The target is BgtE-5929, from Blumeria.

Target sequence: MRLLRLASIIALHGHLVTVSSYNYYRCLSGVRFPKAKIHLLGTQIRNKADGHRIKYIDIEDGMPIYEFDTQVINNVRHLYLIKANLATEALWVMEEINEVRKYCNPT

Starting nanobody, numbered sequentially along the chain: QVQLQESGGGLVQAGGSLRLSCAASGSTDDFYYAGWYRQAPGKQREFVAISFAGKNFYAGSVKGRFTISRDNAKNTVYLQMNSLEPEDTAVYYCNVLVDGKNYWGQGTQVTVSA

The predicted pose of the binder on its target:
Amino acid sequence: MRLLRLASIIALHGHLVTVSSYNYYRCLSGVRFPKAKIHLLGTQIRNKADGHRIKYIDIEDGMPIYEFDTQVINNVRHLYLIKANLATEALWVMEEINEVRKYCNPT
Amino acid sequence: QVQLQESGGGLVQAGGSLRLSCAASGSTDDFYYAGWYRQAPGKQREFVAISFAGKNFYAGSVKGRFTISRDNAKNTVYLQMNSLEPEDTAVYYCNVLVDGKNYWGQGTQVTVSA
């Protein structure tokens, strides 16, 4: 899907500031992550610089899956995952709740 | 500055075997990730086998028939393909990840006749 979507326009400190919905990954719970953060984590993964905040946990279809965040929301644990195609630079962000993974959408 | 050269493809009858090689030049021994992919005419390139984190992983369609291996002294990645089927017909590509960058070979044709 092309990521050029209608952006929200917000006046901030007397200036028009575009708050673009395509600057985030948005998960079904409403939790979101800036694309810049996700891309930095992707670069760290590809350079073998996965610190103890990025942990390889699984693999699907030849694409490793890394945990990069955990949140507790309303007493339910949410895992936040990056699936990486290490043969390219492609990344997907997922939210896992109760062992069910759903993709977060780049906006 | 890594170049990859695949070899070992060819025409084989169903049930036969082939061994593909992917020789790296200008590389380090430090492959974070190495893998084999294939592309059949009119289809998207698909994962076949990878070596990652000290383990080997396979597409479901080739598991038990194909084996990926490495020879670090030769900077070479192999794909042993046994019990070949016509559906395995494709161009096979190797890929390595070195210092955050992917390198791909030119591909080698594998054709499995019925």
């Amino acid at each position: 899907m092309r990521l050029l979507r209608l952006a929200s326009i917000i006046a901030l400190h007397g200036h028009l500031v575009t708050v673009s919905s395509y600057n985030y990954y948005r998960c079904l719970s409403g939790v979101r992550f800036p694309k810049a953060k996700i891309h930095l984590l992707g670069t760290q993964i590809r350079n073998k610089a996965d610190g103890h905040r990025i942990k390889y946990i699984d693999i699907e279809d030849g694409m490793p899956i890394y945990e990069f965040d955990t949140q507790v929301i309303n007493n339910v644990r949410h895992l936040y995952l990056i699936k990486a195609n290490l043969a390219t630079e492609a990344l997907w962000v997922m939210e896992e709740i109760n062992e069910v993974r759903k993709y977060c959408n780049p906006t | 500055q890594v170049q990859l050269q695949e070899s070992g493809g060819g025409l084989v009858q169903a049930g036969g075997s082939l061994r593909l090689s992917c020789a790296a030049s200008g590389s380090t021994d430090d492959f974070y990730y190495a893998g084999w992919y294939r592309q059949a005419p009119g289809k998207q390139r698909e994962f076949v086998a990878i070596s990652f984190a000290g383990k080997n992983f396979y597409a479901g369609s080739v598991k038990g028939r194909f084996t990926i291996s490495r020879d670090n002294a030769k900077n070479t990645v192999y794909l042993q393909m046994n019990s070949l089927e016509p559906e395995d017909t494709a161009v096979y590509y190797c890929n390595v990840l070195v210092d955050g960058k992917n390198y791909w070979g030119q591909g080698t044709q594998v054709t499995v006749s019925a």

All structures and binding outcomes here are predictions from modeled complexes, not measurements.

The first trial makes the edit D99N in the binder's CDR3, where D99 only grazes target N47. When it is modeled, the complex is essentially unaffected. Asparagine grazes N47 too, so the charge probably matters little here. The starting design remains the running best.

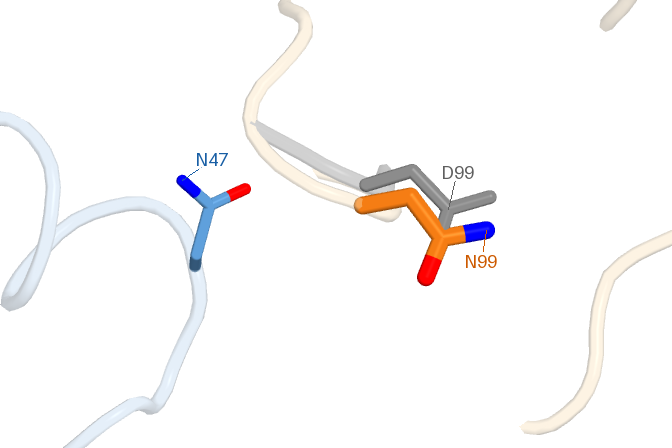
D99N beside target N47, with the old side chain gray, the new one orange and target residues blue. In every panel, a dashed line is a polar contact in that particular model; a bond that most other predictions lack is treated as absent in the text.

Trial 2 combines T28N in CDR1, where T28 has no lasting target contact, with F57H in CDR2, where F57 rests against target I59. For binding, the pair presumably leaves the binder on par with the running best. N28 stays clear of the target, and H57 still meets I59, perhaps because one flat ring can replace another. Neither edit is kept.

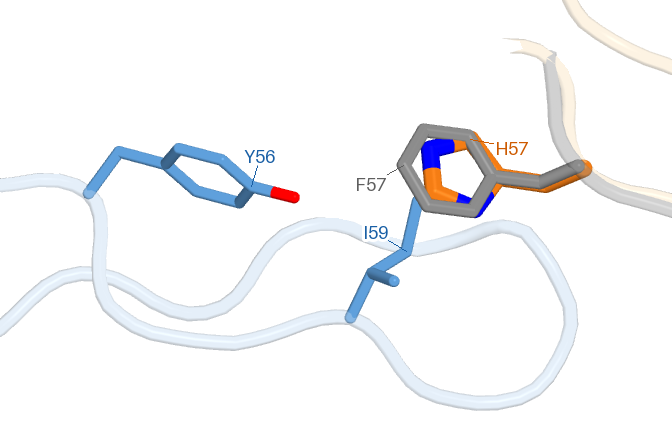
F57H with target Y56 and I59.

Trial 3 is L97D, at a CDR3 leucine lying against target R46 and L86. Upon this edit, the complex is predicted to form far less readily, and no reliable pose emerges. Aspartate might in principle pair with arginine, but this site seems to need leucine's nonpolar shape. The edit is dropped.

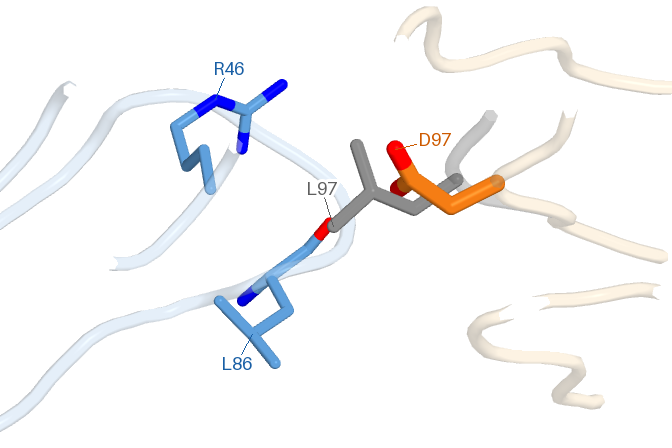
L97D overlaid on the earlier pose, with target R46 and L86.

Trial 4 pairs F31W and Y33L in CDR1. F31 has no consistent target contact, while Y33 leans on target L86 and A87. When both are modeled, the complex is stabilized. W31 also lacks a steady contact, and L33 retains only L86. Leucine may suit that nonpolar neighbor, but the contacts do not explain the gain or assign it to either edit. Both enter the running best.

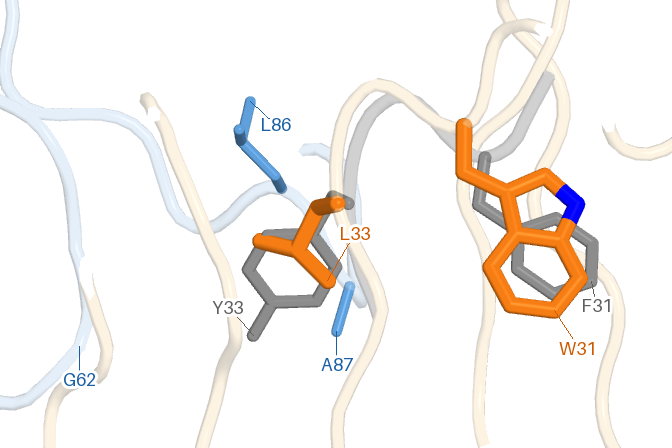
Y33L and F31W with target G62, L86 and A87.

Trial 5 makes Y32F and L97E. Binder Y32 now touches target K48 and L86 and hydrogen-bonds to Y66, while L97 meets R46 and L86. The pair presumably makes binding far inferior to that of the running best, and the binder's placement becomes uncertain. Removing the tyrosine hydroxyl could contribute, though another acid at 97 may be enough. Both edits are discarded.

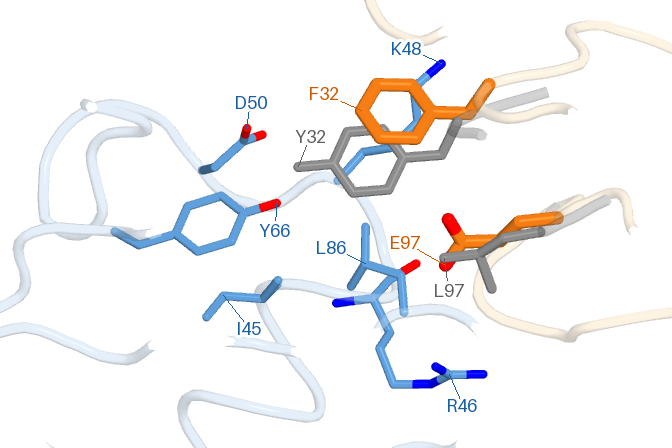
Y32F and L97E overlaid on the earlier pose, with target R46, K48, Y66 and L86.

Trial 6 joins F52M with L97H. In CDR2, F52 nestles among target Y56, P64 and L86, the last of which also touches binder L97. Upon these edits, the complex is expected to form much less readily, with no dependable pose. Losing a rigid ring at 52 or adding polarity at 97 could each disturb the packing around L86. Neither is retained.

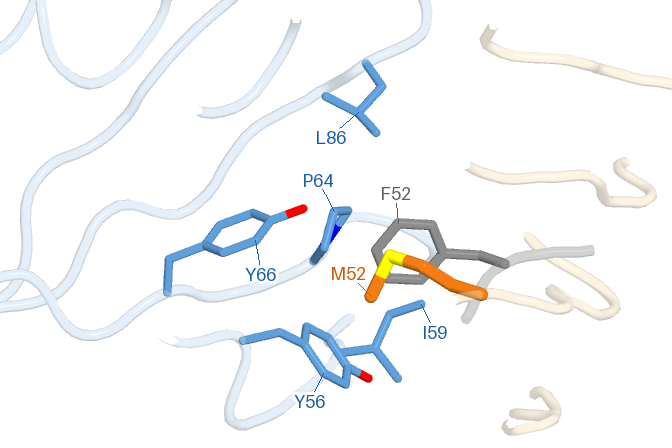
F52M with target Y56, P64 and L86.

Trial 7 tries L97Y alone, again replacing the leucine against target R46 and L86. When it is modeled, the complex is strongly destabilized and its arrangement is unclear. A large ring serves no better than a small acid, suggesting a need for both the right size and a nonpolar surface. L97 stays.

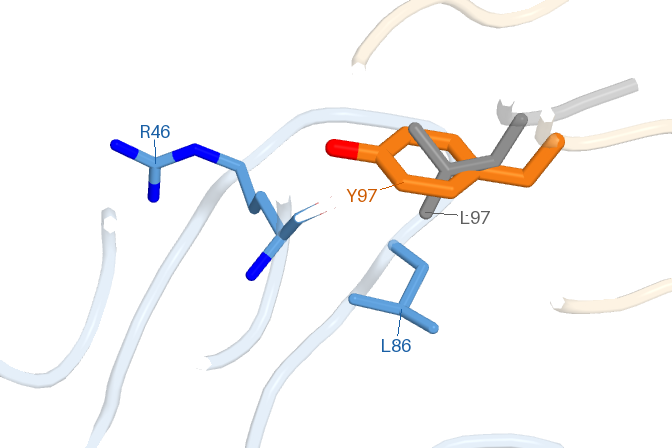
L97Y with target R46 and L86.

Trial 8 combines Y32E with K101Y. Binder Y32 contacts target K48, L86 and Y66, whereas K101 in CDR3 just brushes R46. As a binder, the variant is presumably far inferior to the running best, and it has no trustworthy pose. Glutamate gives up the ring's packing and brings negative charge near target D50, but K101Y may share the blame. Both are dropped.

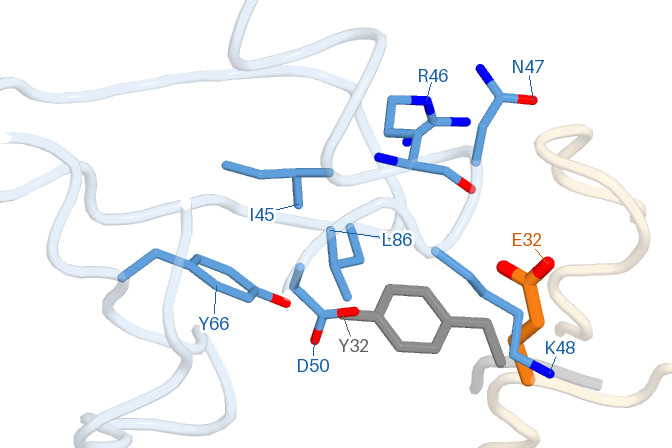
Y32E overlaid on the earlier pose, with target K48, D50, Y66 and L86.

Trial 9 is F57I, replacing the ring that rests against target I59. Upon this edit, the complex is predicted to form less readily. Isoleucine still reaches I59, so nonpolar contact alone seems insufficient. Given the tolerance for histidine in trial 2, a flat face may fit better than a branched chain. F57 stays.

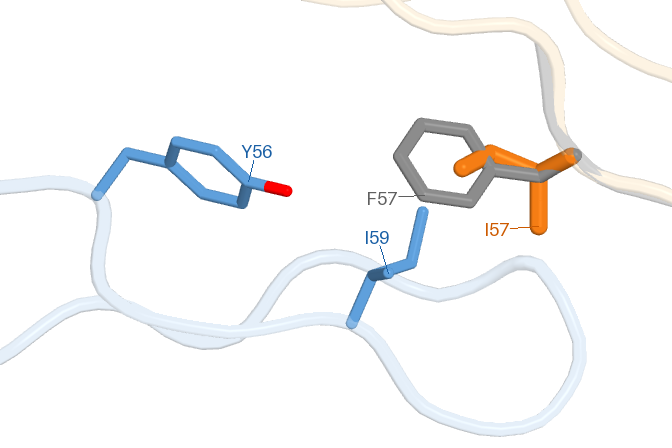
F57I with target Y56 and I59.

Trial 10 makes W31P and F57H. Binder W31 has no stable target contact, and F57 touches target I59. When the pair is modeled, the complex is greatly destabilized and lacks a clear pose. Since F57H is tolerated in trial 2, albeit in another background, proline is the likelier cause, perhaps by distorting the backbone that positions binder Y32 and L33. Neither edit is kept.

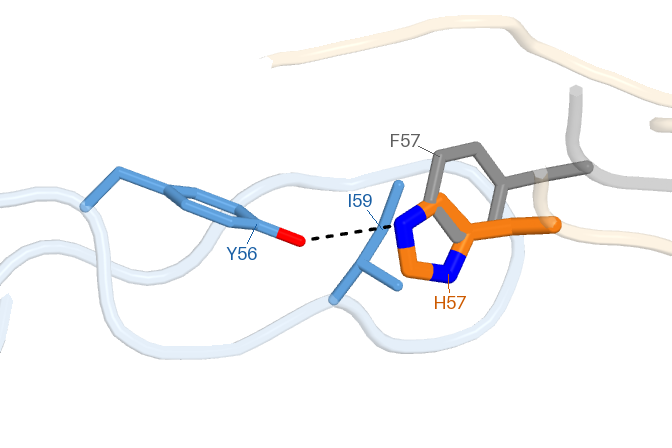
F57H with target Y56 and I59.

Trial 11 pairs F57L, at the contact with target I59, and D99G, at the light contact with target N47. Together they presumably leave binding far weaker than in the running best, and the model cannot place the binder reliably. Leucine lacks a flat ring and glycine may loosen CDR3, but their effects cannot be separated. Both are discarded.

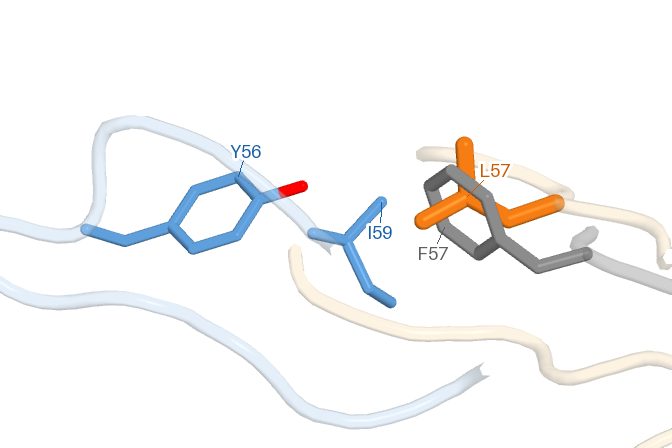
F57L with target Y56 and I59.

Trial 12 makes I50V and F52Y in CDR2. I50 sits against target G62, and F52 against Y56, P64 and L86. Upon these edits, the modeled complex forms far less readily. V50 only skims target I59 and G62, while Y52 keeps Y56 and P64 and hydrogen-bonds to Y66 but loses L86. Binder L97 and N102 also lose their contacts with target R46. The shorter side chain, the added hydroxyl or both may shift the binder's seating, and neither edit is retained.

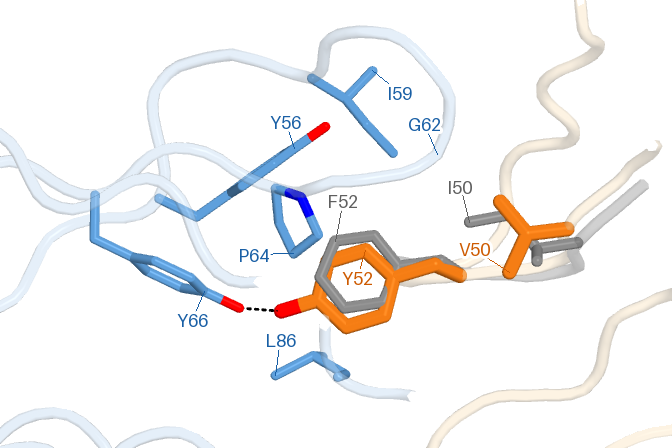
F52Y and I50V with target Y56, I59, G62, P64, Y66 and L86.

Trial 13 is L97S, at the leucine touching target R46 and L86. When it is modeled, the complex is severely destabilized, with no credible pose. Serine is small and uncharged, so charge or crowding cannot account for every loss here. Leucine's close nonpolar fit is the likely requirement, and it stays.

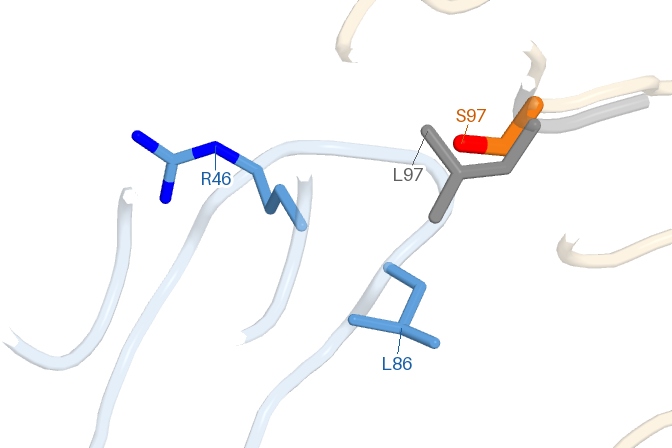
L97S with target R46 and L86.

Trial 14 combines Y32M with N102Y. Binder Y32 engages target K48, L86 and Y66. In CDR3, N102 hydrogen-bonds to target R46 and the L86 backbone and touches A87. The pair presumably makes a much poorer binder than the running best, and the pose is unresolved. Methionine cannot reproduce the hydroxyl's bond, and tyrosine probably cannot fit where the compact amide does, so either could be responsible. Both are dropped.

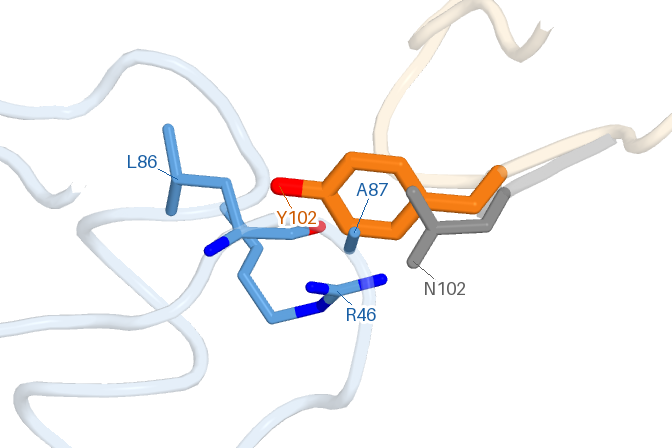
N102Y overlaid on the earlier pose, with target R46, L86 and A87.

Trial 15 is A53K in CDR2, where alanine makes only glancing contact with target Y56. Upon this edit, the complex is predicted to form more readily. K53 lies against Y56 and forms a salt bridge with target D50, while binder Y32 gains contact with target I45. Lysine's long chain and charged tip probably suit this pairing of a ring and an acid. The edit joins the running best.

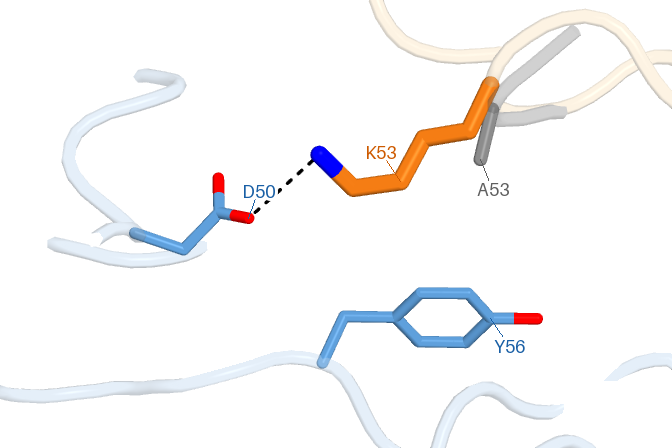
A53K with target D50 and Y56.

Trial 16 is Y32H. Binder Y32 now contacts target I45, K48, D50 and L86 and hydrogen-bonds to D50 and Y66. When the edit is modeled, the complex is about as stable as before. H32 touches target R46 and K48 and hydrogen-bonds to the R46 backbone, while binder L97 loses its R46 contact and G100 its backbone-to-backbone bond with R46. The new contacts may offset the losses. Y32 stays.

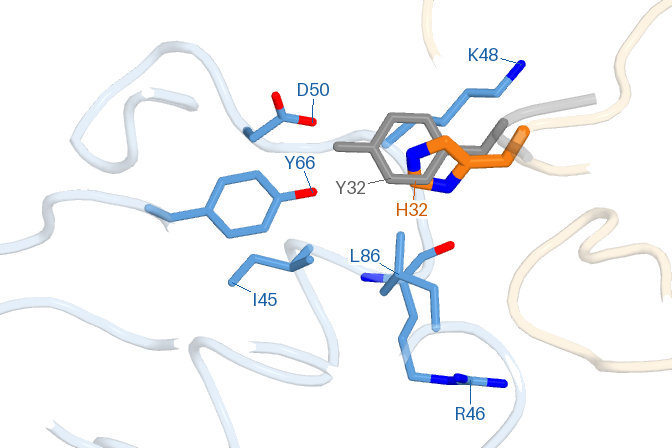
Y32H with target I45, R46, K48, D50, Y66 and L86.

The best design overall carries F31W, Y33L and A53K. It has a confidently modeled interface and is predicted to bind far better than the start.

Final sequence: QVQLQESGGGLVQAGGSLRLSCAASGSTDDWYLAGWYRQAPGKQREFVAISFKGKNFYAGSVKGRFTISRDNAKNTVYLQMNSLEPEDTAVYYCNVLVDGKNYWGQGTQVTVSA

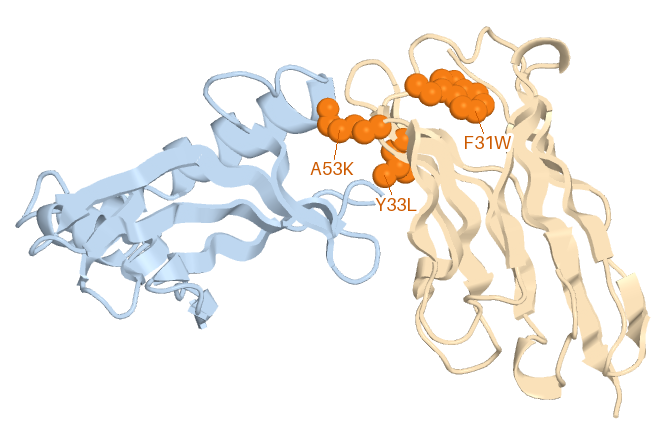
The final complex, with the target pale blue, the binder pale orange and the changed side chains as orange spheres.

The predictions favor nonpolar packing around target L86, supplied by binder L33, F52 and especially L97, along with lysine at 53 to reach target D50 and Y56. They favor a hydrogen-bonding ring at 32, tyrosine or histidine, and a flat ring at 57 against target I59. Binder N102 and the G100 backbone hydrogen-bond to target R46, and I50 covers G62. The untested framework residues Y37 and W104 meet target A87, and F47 meets D61 and G62.

The predictions argue against acidic, small polar or aromatic replacements for L97, and against branched side chains at 57. On weaker evidence from paired edits, they also discourage proline at 31, removing the ring at 32, and altering I50, F52 or N102.